User: The target is the HTH-type transcriptional repressor YtrA, from Actinomycetes.
Target sequence: MDPEPGYRIDPGSATPPYEQLRAEIVRRAVDGELSVGARLPTVRALAEQAGVAVNTVARAYRELEGDGVIETRGRAGSFVAAQDDVPASLRAAAVAYAGLAGRLGVPAAEARRVVDEALAAGQPTGRPSGRPTGRPTGRPTG
Starting nanobody, numbered sequentially along the chain: DVQLQASGGGSVQAGGSLRLSCVASQNINNFMFVGWYRQVPGSQRERVALILKRSIMYAGSVEGRFTISRDNAKNSIYLQMNNLKPEDSAVYYCRASSKSSYWGQGTQVTVSS

Structure prediction before any mutation:
Amino acid sequence: MDPEPGYRIDPGSATPPYEQLRAEIVRRAVDGELSVGARLPTVRALAEQAGVAVNTVARAYRELEGDGVIETRGRAGSFVAAQDDVPASLRAAAVAYAGLAGRLGVPAAEARRVVDEALAAGQPTGRPSGRPTGRPTGRPTG
Amino acid sequence: DVQLQASGGGSVQAGGSLRLSCVASQNINNFMFVGWYRQVPGSQRERVALILKRSIMYAGSVEGRFTISRDNAKNSIYLQMNNLKPEDSAVYYCRASSKSSYWGQGTQVTVSS
Repeated sequence: MDPEPGYRIDPGSATPPYEQLRAEIVRRAVDGELSVGARLPTVRALAEQAGVAVNTVARAYRELEGDGVIETRGRAGSFVAAQDDVPASLRAAAVAYAGLAGRLGVPAAEARRVVDEALAAGQPTGRPSGRPTGRPTGRPTG
Repeated sequence: DVQLQASGGGSVQAGGSLRLSCVASQNINNFMFVGWYRQVPGSQRERVALILKRSIMYAGSVEGRFTISRDNAKNSIYLQMNNLKPEDSAVYYCRASSKSSYWGQGTQVTVSS
């Protein structure tokens, strides 16, 4: 039986177990073997799979989060972090939108189309600030 | 269109030292990580050292002998390699990565016994 793709710890190594886990997750993330947004195992599940203490995995995950390799989304779990400059507020809005689309049963393609339409409609000649959403219409003055 | 220019390779006897340099065309603080990889012909590139946001990582085979560092004012990444061994012989590539990954052209390190 091949222990890949699980995580393997070498108890004979001078490298501490938490560092072995951290290094392997970093390697998979930076080499593209773990996709952006991929869900990591729970701390408990990984600890059981790798044969290490829960605290060992928890430490590895904290360090990975501190380095920006993973992010934690509360009860949803831990995920490989997006490597972009999207503002946190914009990301939060996108997650909320995806959740709404899911609850309404809206397919992803349709949800993307709705966002595309909203973005297109929101392209003003200047920043809107209380202006009606209708297009400006100039009348010749005479 | 980030450019990385690696240099500092050469030939050295076992036990010797070399310092590799990599100059980036833009501010290296713009990247999630920077680092050095190496490749022996016929093998995959292997990670040697990375600088992340809050930590530095080394391959086990070089820990204690190699030191990675950076100089933000010069947009440069360095690899100080001490106590070199013949198995350290490889082409060394610097890497800088965010959404996309950028690589230097490589610099040859040859360690003779």
The structures, and every rise, fall or tie in binding, are computational estimates, not measurements. Step 1 makes two mutations in CDR2 of this parent, L50Y + S55D. What happens?

Reply: Computed binding goes down, so the parent stays. In the parent, the binder's S55 hydrogen-bonds through its side chain to the target's R22 and D67, and its backbone also bonds to D67. L50 only grazes V26. With Y50 and D55 the model settles on no reliable placement. A negative D55 may be repelled by the acidic D67, but the pair doesn't show which mutation does the harm.

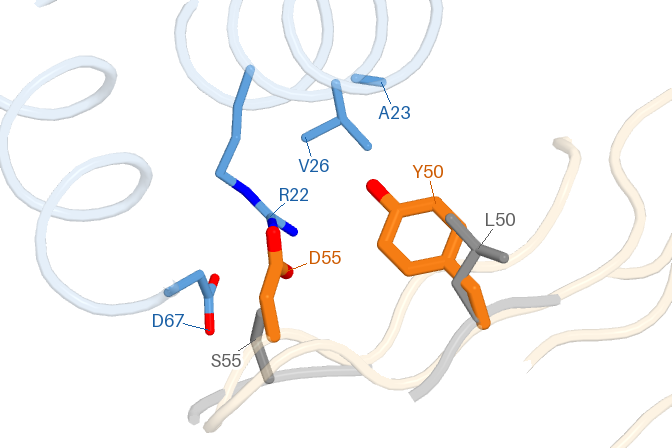
L50Y + S55D laid onto the parent's pose, with target residues R22, A23, V26 and D67 in blue, the old side chains gray and the new ones orange. Each close-up shows one of several predicted models, with close polar atoms joined by dashes; the text follows the consensus of the predictions, so the two can differ.

User: Step 2 stays in CDR2 with L52H + K53Y. How does that pair do?

Reply: It sends computed binding down sharply, and the parent is kept. L52 and K53 both lie against the target's D67 in the parent. Once they become H52 and Y53, the predicted pose is too uncertain to read contacts from. Histidine is more polar than leucine, which may weaken the packing at 52, though Y53 could equally be to blame.

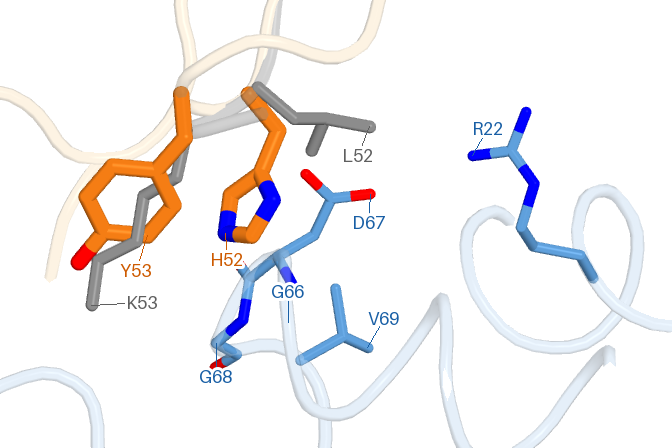
L52H + K53Y laid onto the parent's pose, beside target residues R22, G66, D67, G68 and V69.

User: In step 3, S55K in CDR2 is joined by K99N in CDR3. What is the outcome?

Reply: A large drop in computed binding; the parent is unchanged. S55 again gives up its bonds to R22 and D67, while K99 had little to lose, making only slight contact with the target's Q83. No dependable pose replaces them. A lysine at 55 would bring positive charge close to the positive R22, a plausible cost even with D67 nearby. The two mutations aren't separated, however.

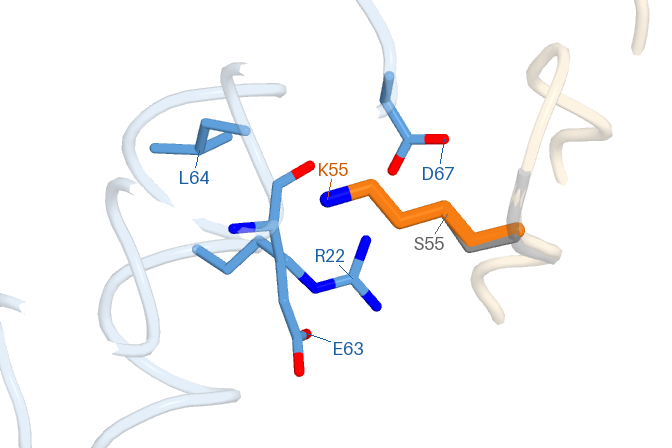
S55K laid onto the parent's pose, near target residues R22, E63, L64 and D67.

User: Step 4 is a single mutation, L52R. Does arginine work there?

Reply: No, computed binding goes down by a wide margin, and the parent stands. This time the effect belongs to one residue. L52 packs against D67, and R52 has no confidently predicted contacts to take over. Arginine could in principle attract the acidic D67, so charge alone doesn't account for the fall. Losing a greasy side chain at this spot is the likelier reason.

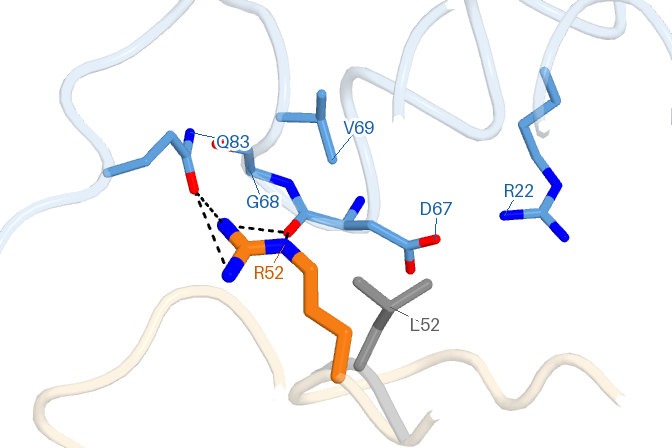
L52R beside target residues R22, D67, G68, V69 and Q83.

User: Step 5 changes the neighbouring CDR2 arginine, R54L. What does removing its charge do?

Reply: Almost nothing: computed binding is level with the parent, which is retained. Both R54 and L54 pack on the target's G66, and both keep a hydrogen bond from their own backbone to D67. Since that bond doesn't come from the side chain, it can survive the swap. The arginine's charge seems to contribute little here.

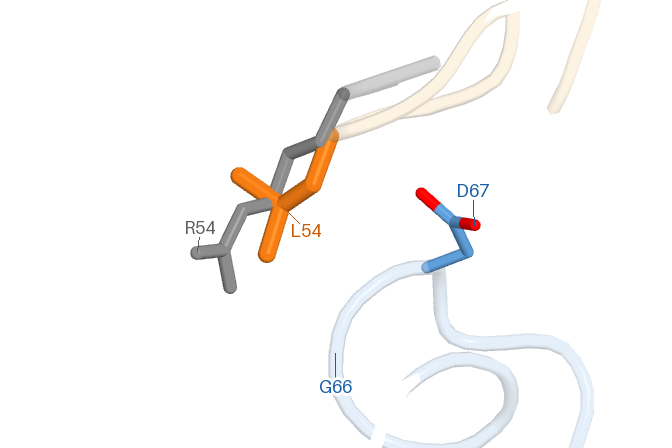
R54L against target residues G66 and D67.

User: Step 6 combines L50Y + M57A, again in CDR2. How does it fare?

Reply: Computed binding goes down steeply, so the parent remains. M57 packs on the target's R22, A23 and V26, whereas L50 merely brushes V26. The model can't place the double mutant with confidence. Alanine is much smaller than methionine, so lost packing at 57 is a reasonable suspect, but Y50 is present too and the blame can't be assigned.

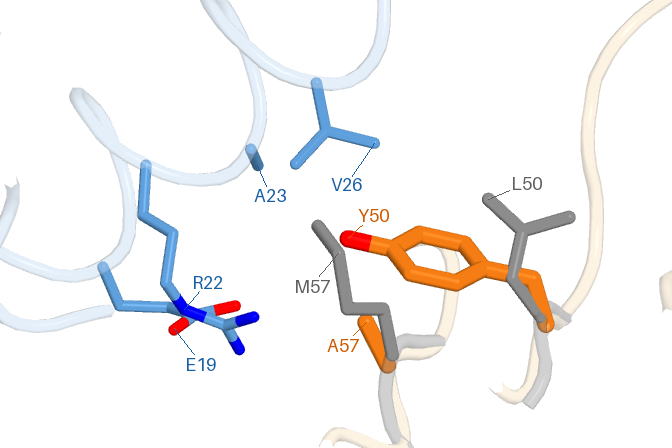
L50Y + M57A laid onto the parent's pose, with target residues E19, R22, A23 and V26.

User: Step 7 tests S55E on its own. Does a longer acid suit position 55?

Reply: It doesn't; computed binding goes down, and the parent is kept. The parent's S55 bonds to both R22 and D67, and no trustworthy contacts are predicted for E55. A glutamate might be drawn to R22, yet it would also sit near the like-charged D67. That repulsion may outweigh the attraction.

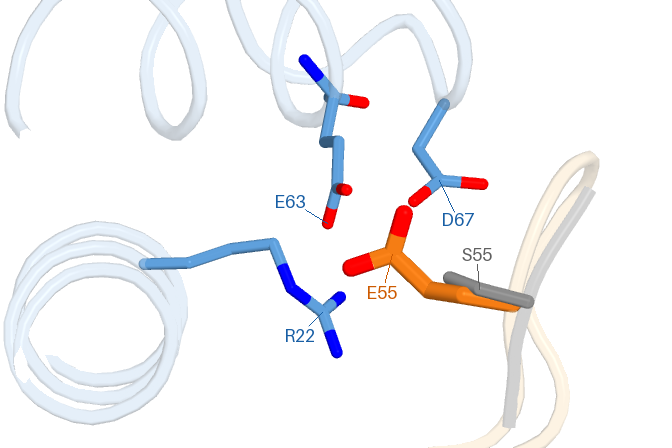
S55E laid onto the parent's pose, among target residues R22, E63 and D67.

User: For step 8, K53N in CDR2 is paired with K99N in CDR3. What changes?

Reply: Computed binding goes down, leaving the parent in place. K53 packs on D67, and K99 has only a glancing contact with Q83. Neither asparagine gets a clear position in the prediction. Both mutations remove a positive charge and shorten the side chain, which may weaken the contact with acidic D67, but their separate effects are unknown.

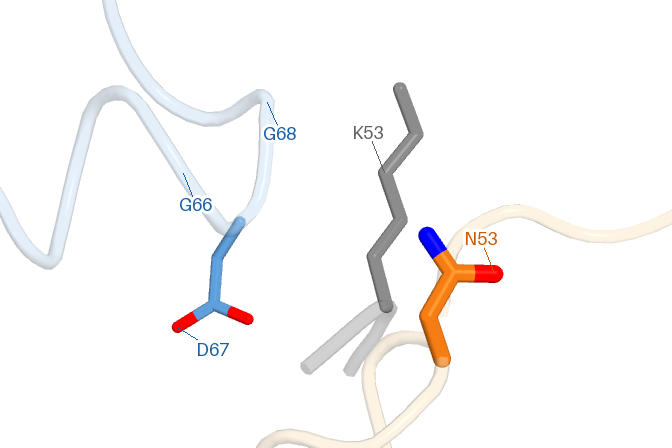
K53N laid onto the parent's pose, near target residues G66, D67 and G68.

User: Step 9 replaces two arginines with glycine, R54G in CDR2 and R95G in CDR3. What is the result?

Reply: Computed binding falls heavily, and the parent holds its place. R54 packs on G66 and bonds to D67 through its backbone. R95 uses its side chain to hydrogen-bond to the backbone of V30 and to form a salt bridge with D31. Glycine has no side chain to do either of R95's jobs, so that loss probably matters. Even so, R54G may share the damage.

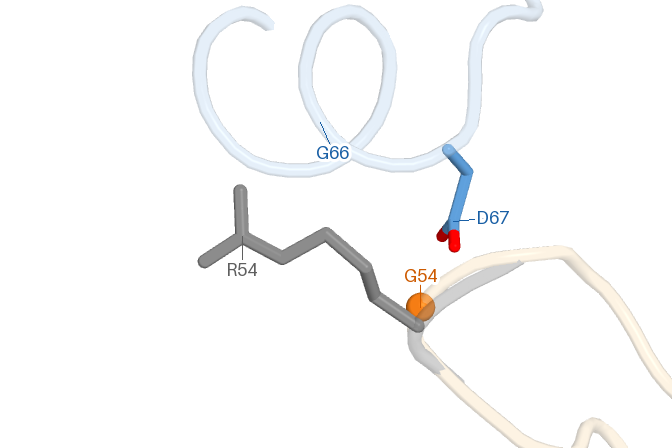
R54G laid onto the parent's pose, beside target residues G66 and D67.

User: Step 10 puts isoleucine in two places, M32I in CDR1 and L52I in CDR2. Do the greasy swaps hold up?

Reply: Computed binding goes down, so the parent carries on. M32 packs on Q83 and L52 on D67, but the modelled contacts of I32 and I52 are too unsure to use. Both replacements are still hydrophobic, so loss of greasiness isn't the explanation. The contacts don't reveal what is.

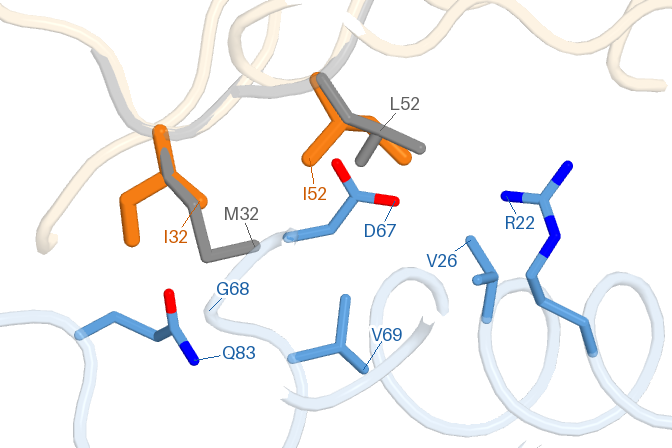
M32I + L52I laid onto the parent's pose, with target residues R22, V26, D67, G68, V69 and Q83.

User: Step 11 keeps L52I but couples it with K53G. What then?

Reply: Computed binding drops a long way, and the parent is not replaced. Two side chains that pack on D67 are altered together, and no firm pose emerges. Glycine takes away all of K53's side-chain contact, a possible reason for the loss, but the pair leaves the shares of I52 and G53 unresolved.

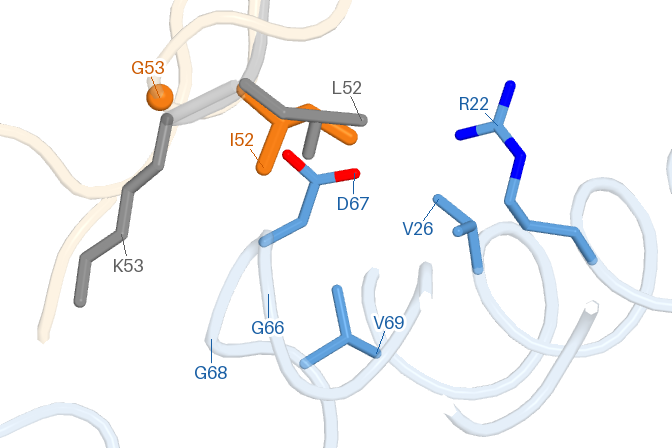
L52I + K53G laid onto the parent's pose, near target residues R22, V26, G66, D67, G68 and V69.

User: Step 12 is N30S in CDR1 with L50I in CDR2. How does this pair score?

Reply: Computed binding goes up, and this design becomes the parent. I50 now packs on the target's V30, where L50 had only skimmed V26. S30 lightly touches D84 and D85; N30 had no steady contact. L52 also gains packing on V26, while M57 loses R22 and R95 loses its salt bridge with D31. The hydrophobic match between I50 and V30 may help, though N30S could contribute.

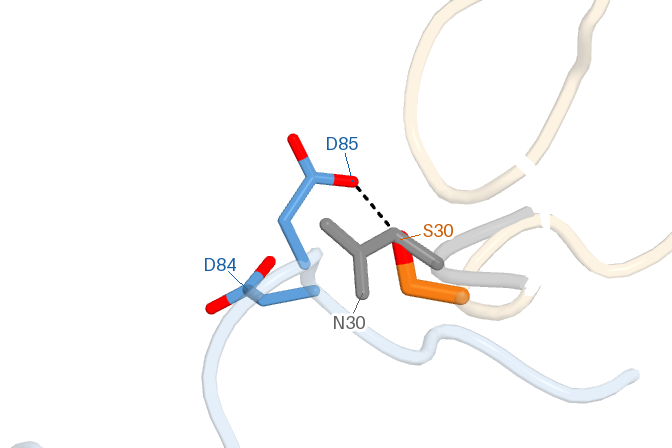
N30S, with the old binder laid onto the new pose, near target residues D84 and D85.

User: From that new parent, step 13 tries F31Q in CDR1 + I50A in CDR2. What follows?

Reply: Computed binding goes down sharply, so the step 12 design remains the parent. I50 packs on V30, while F31 has no steady contact with the target. Neither Q31 nor A50 is placed reliably. Alanine offers less greasy surface to V30, which could explain part of the fall, but F31Q can't be ruled out.

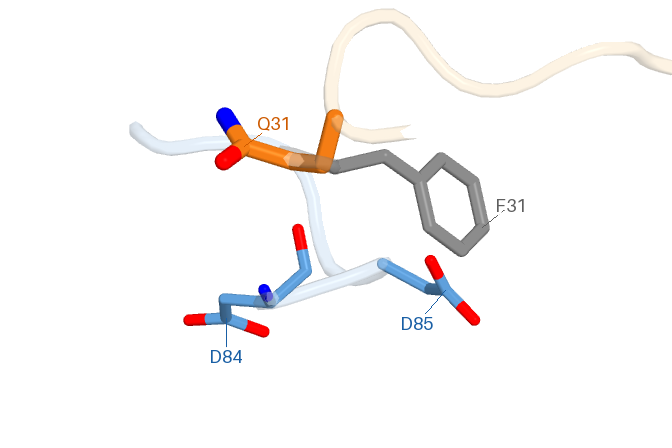
F31Q near target residues D84 and D85.

User: Step 14 returns to position 55 with S55Y alone. What does tyrosine do?

Reply: Computed binding goes up by a large amount, and S55Y joins the parent. S55 had bonded only to D67 in this parent. Y55 hydrogen-bonds to E19 and packs on R22, V26 and D67. The whole pose shifts as well: M32 reaches V36, K53 meets G68, and R54 bonds backbone to backbone with D67, while L52 leaves V26 and D67. A large, uncharged aromatic ring that can still hydrogen-bond seems to suit this mixed patch.

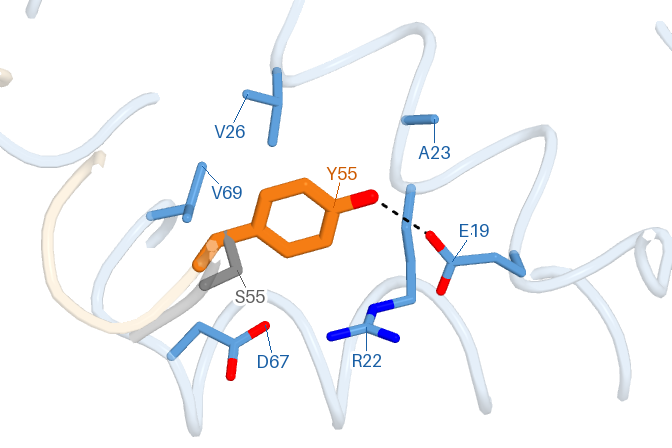
S55Y, with the old binder laid onto the new pose, among target residues E19, R22, A23, V26, D67 and V69.

User: Step 15 applies L52M + K53G to this parent. Where does computed binding go?

Reply: It goes up again, and the double mutant takes over as parent. L52 packs on V69; M52 keeps that contact and adds A29. K53 had packed on G68 and formed a salt bridge with D84, whereas G53 only lightly meets D67 and G68. The added hydrophobic contact from M52 may repay the lost salt bridge, but the mutations were not tested apart.

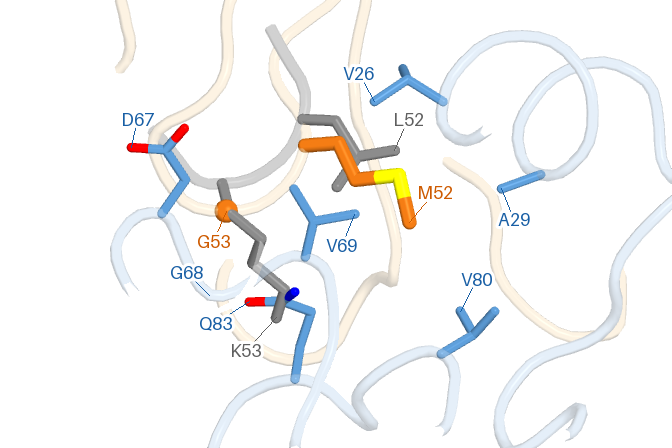
L52M + K53G beside target residues V26, A29, D67, G68, V69, V80 and Q83.

User: Which design is best overall?

Reply: The step 15 design, carrying N30S, L50I, L52M, K53G and S55Y. Its computed binding is far above the start's, and its interface is predicted with confidence.
Final sequence: DVQLQASGGGSVQAGGSLRLSCVASQNINSFMFVGWYRQVPGSQRERVAIIMGRYIMYAGSVEGRFTISRDNAKNSIYLQMNNLKPEDSAVYYCRASSKSSYWGQGTQVTVSS

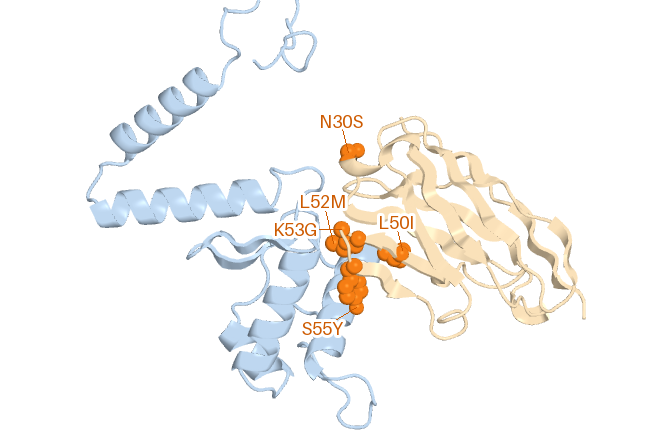
The whole final complex, with the target pale blue, the binder pale orange and the side chains that differ from the start shown as orange spheres.

User: What does this target want from a binder?

Reply: The predictions favor a largely hydrophobic CDR2 surface with a few well-placed polar contacts. Position 55 gives the clearest lesson: tyrosine is strongly favored, bonding to E19 and packing on R22, V26, D67 and V69. Glutamate lowers computed binding there by itself, and aspartate and lysine do so in pairs, so charge is best avoided.

Position 52 wants a flexible, greasy side chain. Methionine packs on A29 and V69, arginine alone is strongly disfavored, and histidine and isoleucine appear only in losing pairs. At 50, isoleucine packing on V30 looks favorable; tyrosine and alanine occur in pairs that fall, so their own effects are uncertain. Glycine at 53 is accepted beside M52 in the later pose, but not beside I52 in the starting one.

At 54, the backbone bond to D67 seems to matter more than the arginine's charge, since leucine does equally well. M57 packs on V26 and R27, and R95 bonds to the backbone of V30. Keeping both is prudent, although each was replaced only alongside another mutation. M32 on V36, F33 on V30 and the framework R47, paired with D31, complete the predicted interface; F33 and R47 were never varied, so their importance is untested.